The target is an anti-sigma factor antagonist from an Acidobacteriota bacterium.

Target sequence: MNSTDASLPRLRLRVGAKEDATVVECSGRLTADVAAILRNEVRDLIPRSKRIIIDLTDLTHMDSSGLGVLVGLYVSARRASCELRLVNLNKQVRELLGMTNLLSVFEACGEYFIKMP

Starting minibinder sequence: QFDVDDFDQKSWKYFFRAFREFTERFRRTGDRALLRRHIRKIRRKLGPSAAELAAELQELLVEALQ

The predicted pose of the binder on its target:
Amino acid sequence: MNSTDASLPRLRLRVGAKEDATVVECSGRLTADVAAILRNEVRDLIPRSKRIIIDLTDLTHMDSSGLGVLVGLYVSARRASCELRLVNLNKQVRELLGMTNLLSVFEACGEYFIKMP
Amino acid sequence: QFDVDDFDQKSWKYFFRAFREFTERFRRTGDRALLRRHIRKIRRKLGPSAAELAAELQELLVEALQ
Repeated sequence: MNSTDASLPRLRLRVGAKEDATVVECSGRLTADVAAILRNEVRDLIPRSKRIIIDLTDLTHMDSSGLGVLVGLYVSARRASCELRLVNLNKQVRELLGMTNLLSVFEACGEYFIKMP
Repeated sequence: QFDVDDFDQKSWKYFFRAFREFTERFRRTGDRALLRRHIRKIRRKLGPSAAELAAELQELLVEALQ
């Protein structure tokens, strides 16, 4: 899906709760021009949450800046003893994590990129 | 002056390429001098905030290899 339609925000977030986790649903593009939106939203949630799930099901594009935000949030959450998980990774996101050697590092740390219905 | 929150795409590409190269060498050799060399390289090219993030990722790698 091309997300160049000016009537739609390029990145859209929906924040909800599920059991003891805060769920952040990401739709559209996680790219340099909008990655700060995700960073700021999740950074504010970290001190108030035991668990955060970032749901990437409807993410259509991601670049290195988007990856930088996700990595920074992951590290920040771990330092704050907040469990942050990425779920529903598509092929492009998994390939980017693999190409940077991050996939194997996170898997060795016990991260399971599960699919959630 | 330079903040990771404001990094452009090229800076992030450099960051992740450097991390990949560091991990490949470190896993193969176990040479702990590579840890400091990687951080100095990132700090010189991208500044202290990027070096801090790289150090956090190094901690994850080291912990995972225990």

All structures and binding effects described here are computed, not measured.

## Round 1: Positions 23, 24 and 64

Problem: Is binding preserved when the binder changes T to K at position 23, E to Q at 24 and A to G at 64?

Solution: No, predicted binding is greatly reduced, and the starting design remains the template, the best so far. In helix 1, K23 adds hydrogen bonds to target S104 and the N101 backbone, while position 24 still only grazes N101. However, G64 in helix 3 loses target A108, and binder R20 and L57 lose packing against target M99 and L102, respectively. These losses may outweigh the new bonds.

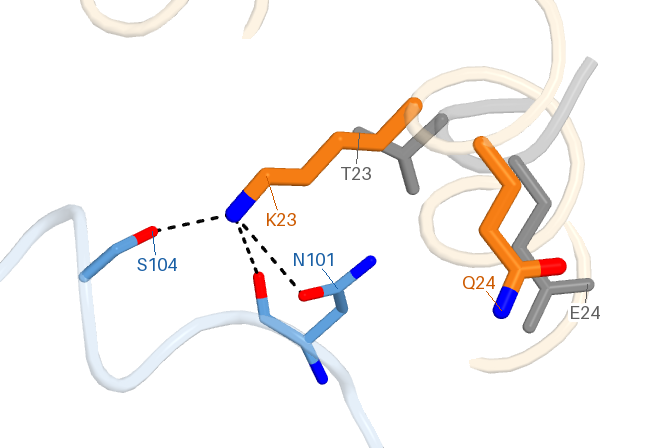
T to K at position 23 and E to Q at 24 near target N101 and S104, with old side chains gray, new ones orange and target residues blue. Here and below, any dashes link polar atoms that lie close in one sampled model; only those that persist from model to model count as bonds in the text.

## Round 2: Position 9

Problem: What's the likely effect of Q to E at position 9?

Solution: Likely a gain in binding, and E9 joins the template. In helix 1, Q9 simply rests against target D63. E9 adds hydrogen bonds to target S65 and the backbone of S64 and S65, despite the like charge of D63 nearby. Binder F2 also picks up target V75 and R79. Either change could contribute.

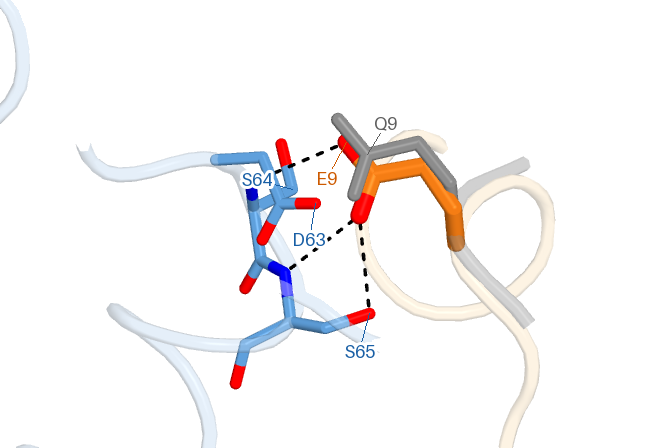
Q to E at position 9, with target D63, S64 and S65.

## Round 3: Positions 2, 52 and 60

Problem: Are F to Y at position 2, E to T at 52 and L to V at 60 predicted to improve on the template?

Solution: No, the two are roughly equal, so the template stays. In the opening loop, Y2 loses target V75 and R79. In helix 3, position 52 still only brushes target R79, while V60 trades target Y74 for C109 and keeps R78 and V105.

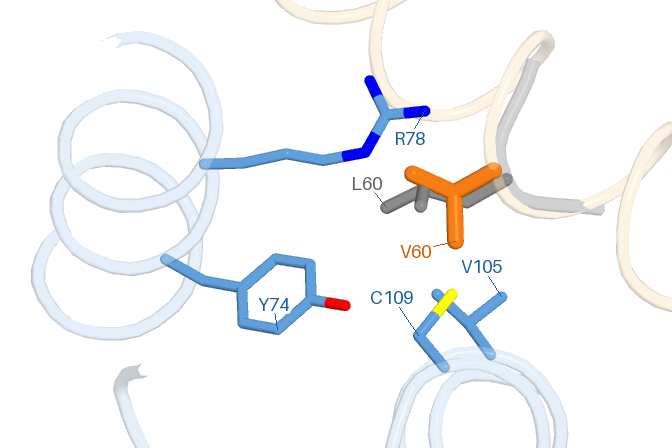
L to V at position 60, with target Y74, R78, V105 and C109.

## Round 4: Position 5

Problem: Would binding suffer with D to L at position 5?

Solution: Yes, binding is predicted to suffer, and D5 stays. This loop aspartate forms salt bridges with target R39 and R43, whereas uncharged leucine hardly reaches R39. Binder D6 picks up a bridge to R39, apparently too little to compensate, and binder F2 loses target R79.

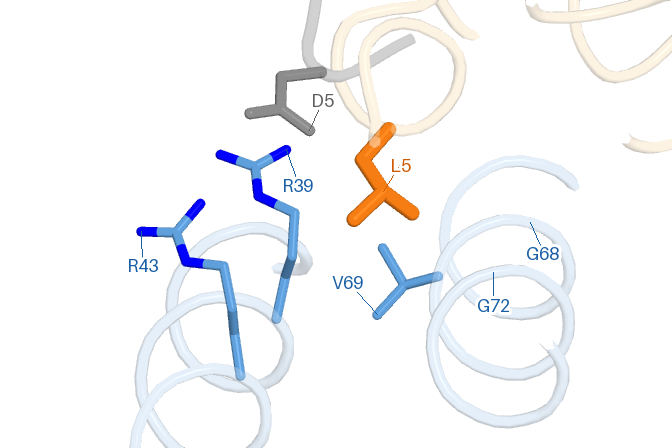
D to L at position 5, with target R39, R43 and nearby residues.

## Round 5: Position 9

Problem: Is E to N at position 9 an upgrade?

Solution: No, it is predicted to be more of a sidegrade, so E9 stays. Asparagine keeps the hydrogen bonds to target S64 and S65. It removes the like charge beside target D63 but gives up packing on D63 and S64, effects that may cancel.

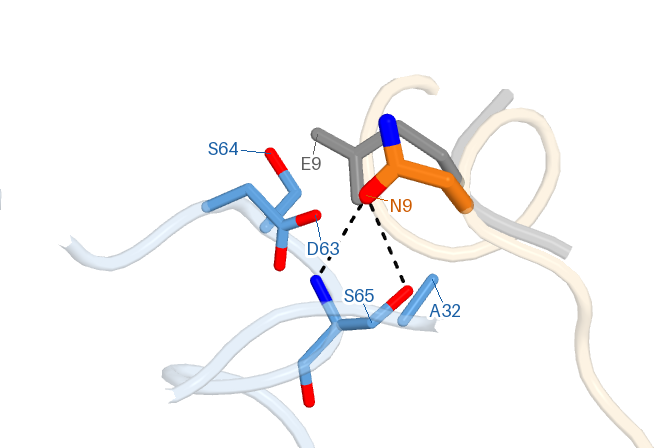
E to N at position 9, with target A32, D63, S64 and S65.

## Round 6: Positions 5, 56 and 60

Problem: Is combining D to Q at position 5, E to N at 56 and L to F at 60 neutral for binding?

Solution: No, it is predicted to be detrimental, and the template is unchanged. Q5 loses the salt bridges to target R39 and R43, and N56 in helix 3 loses the one to R79. The bulkier F60 gains target V75 and C109 but leaves V105. Removing acids that face arginines is a plausible cause, though no substitution is isolated.

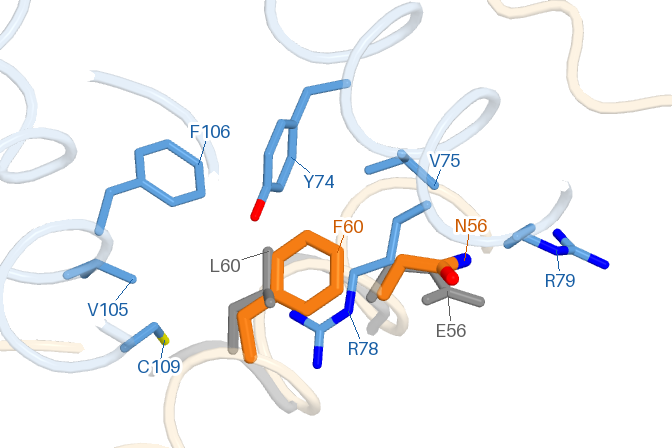
L to F at position 60 and E to N at 56, with target residues including Y74, V75, R78 and R79.

## Round 7: Position 9

Problem: Is binding preserved with E to L at position 9?

Solution: Yes, predicted binding is essentially preserved, and the template keeps E9. Leucine lies against target D63 and S64 with neither the hydrogen bonds nor the charge repulsion, and binder E52 gains contact with target R79. Those bonds therefore seem dispensable, and the contacts do not fully explain why glutamine fares worse.

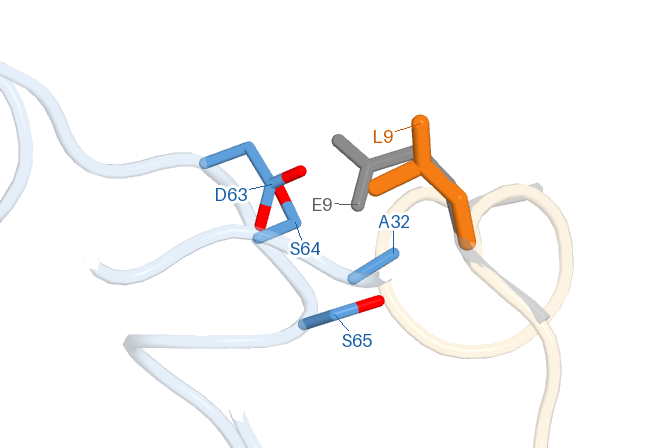
E to L at position 9, with target A32, D63, S64 and S65.

## Round 8: Positions 52, 57 and 63

Problem: What's the likely effect of E to Y at position 52, L to R at 57 and E to G at 63?

Solution: Likely a large loss in binding, so these helix 3 substitutions are dropped. The variant cannot be placed reliably on the target, leaving its contacts unknown. In the template, L57 sits against target V71 and L102, and E63 pairs with target R78. Forcing a charge onto that hydrophobic patch may be costly, while glycine cannot form the salt bridge and tends to destabilize helices.

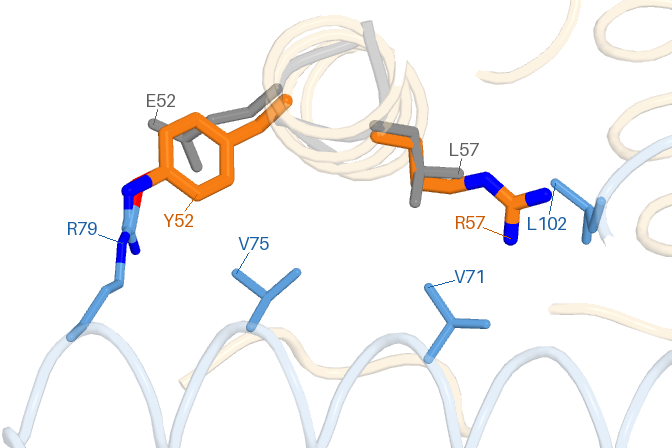
L to R at position 57 and E to Y at 52, with target V71, V75, R79 and L102.

## Round 9: Positions 16, 19 and 61

Problem: Do F to W at position 16, F to E at 19 and L to A at 61 improve on the template?

Solution: No, they are predicted to be a big step backward and are discarded. In helix 1, W16 keeps most of its packing and adds a hydrogen bond to the target's S64 backbone, but positions 16 and 19 both lose target L102. In helix 3, A61 no longer reaches target V105. Together they probably leave hydrophobic surface poorly covered.

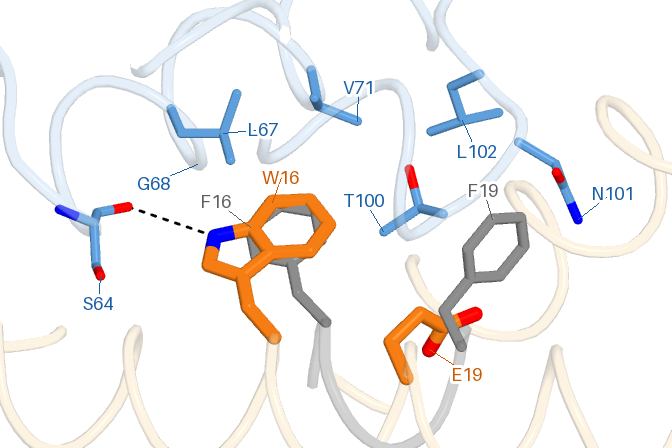
F to W at position 16 and F to E at 19, with target residues including S64, L67, V71 and L102.

## Round 10: Positions 12, 20 and 24

Problem: Would binding suffer with W to A at position 12, R to D at 20 and E to H at 24?

Solution: Yes, predicted binding suffers badly, and the template stands. In helix 1, W12 covers target S64, S65 and G68, while alanine reaches only S64. D20 still contacts target T100 and N101, H24 makes no lasting contact, and binder D5 loses its bridge to target R43. Glycine leaves room for a broad ring, so losing tryptophan is a reasonable but unproven suspect.

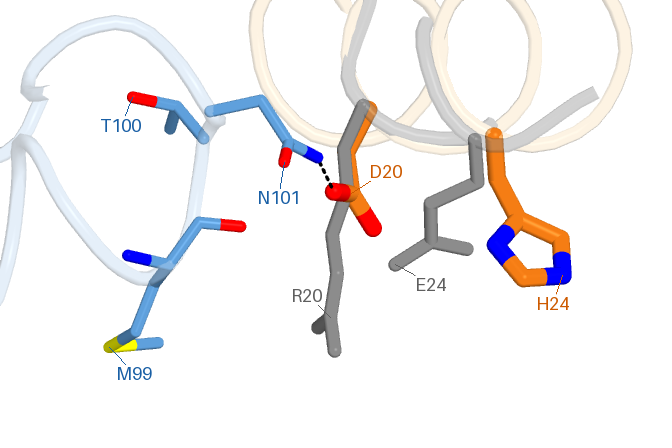
R to D at position 20 and E to H at 24, with target M99, T100 and N101.

## Round 11: Positions 1, 2 and 60

Problem: Is combining Q to K at position 1, F to V at 2 and L to I at 60 an upgrade?

Solution: Yes, a predicted upgrade, and all three enter the template. Loop residues K1 and V2 make no stable contact, giving up F2's packing on target V75 and R79. I60 keeps target Y74, R78 and V105 and adds C109. Isoleucine may fit this largely hydrophobic patch better, but its share of the gain is unknown.

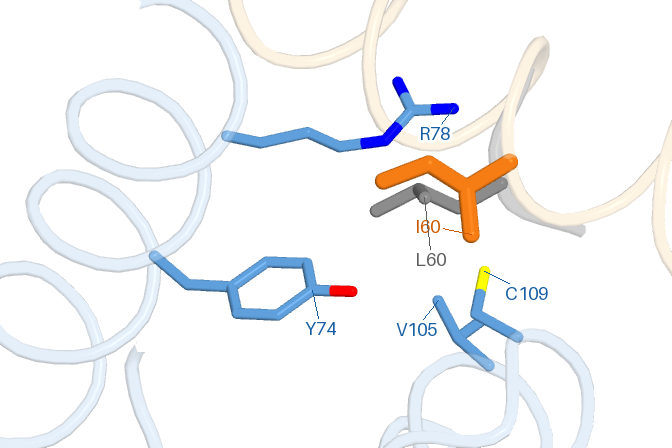
L to I at position 60, with target Y74, R78, V105 and C109.

## Round 12: Positions 5, 27 and 59

Problem: Are D to G at position 5, R to K at 27 and E to K at 59 neutral together?

Solution: No, they are computed to be detrimental, and none is kept. G5 retains a backbone hydrogen bond to target R39 but loses the salt bridges to R39 and R43. K27 preserves a hydrogen bond from helix 1 to target S104, and K59 in helix 3 loses only a faint contact with target R78. As in round 4, the missing aspartate probably matters.

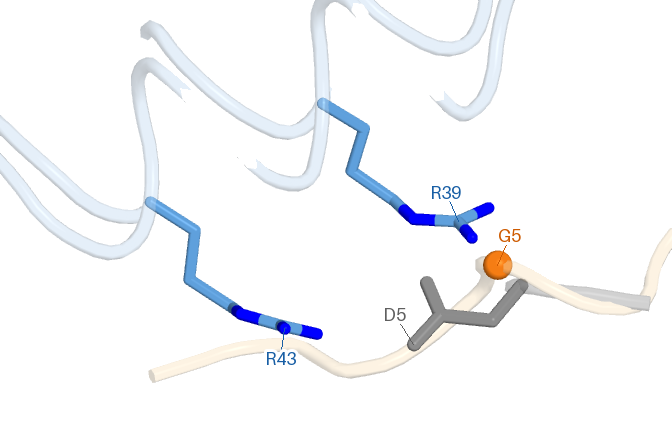
D to G at position 5, with target R39 and R43.

## Round 13: Position 9

Problem: On the current template, is binding preserved with E to N at position 9?

Solution: Yes, modelled binding is essentially preserved, and E9 stays. Asparagine again keeps the hydrogen bonds to target S64 and S65, this time also touching D63. A negative charge appears unnecessary here.

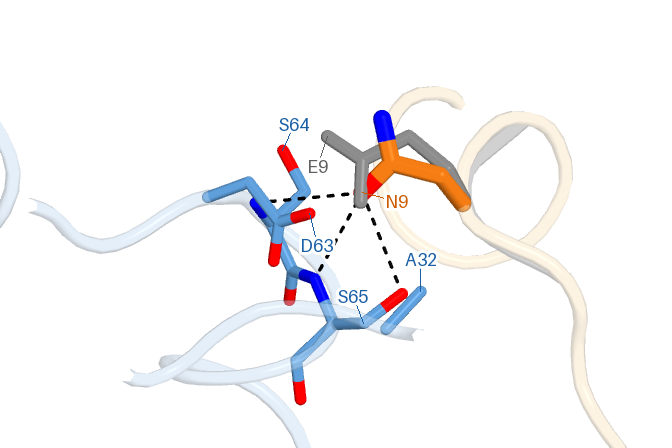
E to N at position 9, with target A32, D63, S64 and S65.

## Round 14: Positions 23, 56 and 61

Problem: What's the likely effect of T to S at position 23, E to D at 56 and L to F at 61?

Solution: Likely a gain in binding, and all three are carried forward. S23 keeps the hydrogen bond to target N101, while D56 keeps the salt bridge to target R79 but loses R78. F61 settles against target V105, which leucine only skims. Binder L57 also gains V105, although L53 loses target V71. Better hydrophobic cover of V105 may explain the combined gain.

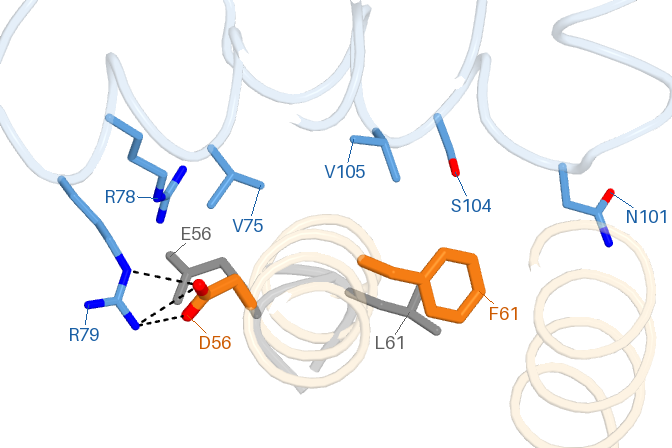
E to D at position 56 and L to F at 61, with target residues including V75, R78, R79 and V105.

## Round 15: Position 8

Problem: Is D to T at position 8 predicted to improve on the template?

Solution: No, it is roughly equal, so D8 stays. Both residues only graze target S65 from the opening loop, suggesting a peripheral position. Binder L53 regains target V71 without evident benefit.

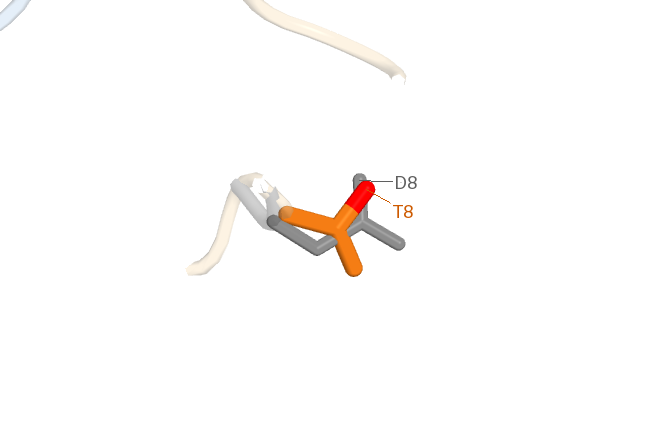
D to T at position 8, with no target residue close enough to draw.

## Round 16: Positions 23, 52 and 63

Problem: Would binding suffer with S to L at position 23, E to Y at 52 and E to Q at 63?

Solution: Yes, binding is expected to suffer, and the template stands. L23 has no hydroxyl to bond with target N101, Q63 turns the salt bridge to target R78 into a hydrogen bond, and position 52 stays off the interface. Binder F19 and L57 also lose target L102, so both polar and hydrophobic losses may contribute.

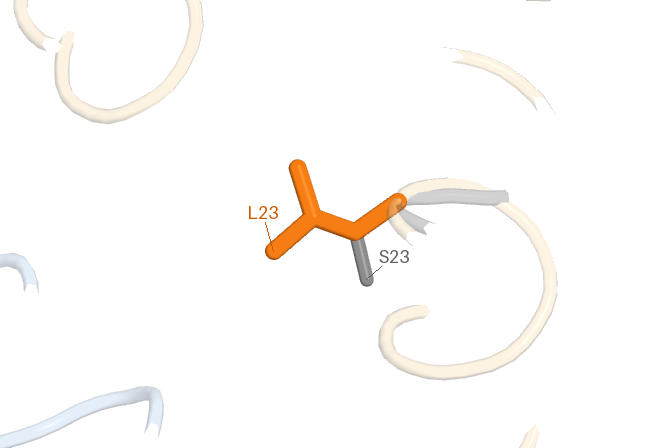
S to L at position 23, with the old binder laid onto the new pose and no target residue close enough to draw.

## What this target wants

The best design comes from round 14 and includes the substitutions from rounds 2 and 11. It is predicted to bind far better than the start, with a confidently modelled interface.

Final sequence: KVDVDDFDEKSWKYFFRAFREFSERFRRTGDRALLRRHIRKIRRKLGPSAAELAADLQEIFVEALQ

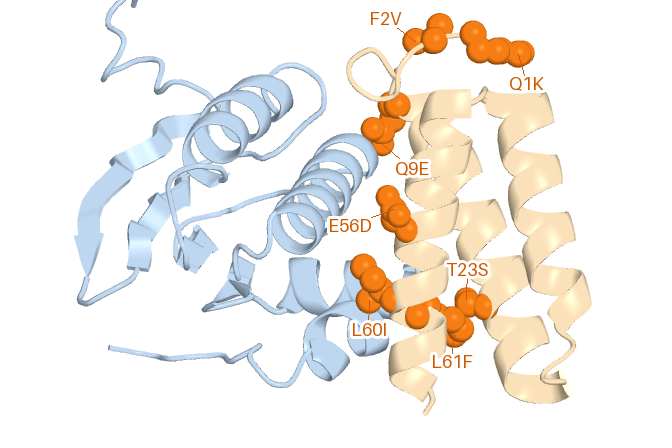
The final complex, with the target pale blue, the binder pale orange and side chains that differ from the start as orange spheres.

The predictions favor a hydrophobic center built from two binder helices. In helix 1, aromatic W12, F16 and F19 cover the target around S64, G68, V71 and L102. In helix 3, L53, L57, I60 and F61 cover target V71, Y74, V75, L102 and V105.

Around that center, they favor acids facing the target's arginines: binder D5 for R39 and R43, D56 for R79, and E63 for R78. A small hydroxyl side chain at position 23 suits target N101, and binder R20 bonds to the target's M99 backbone. Position 9 accepts glutamate, asparagine or leucine about equally, with glutamine less favored.

The predictions argue against removing those acids, shrinking the central hydrophobic residues or putting charges at positions 19 and 57. Of these warnings, only the one for D5 is backed by a single substitution, and the rest are inferred from combinations.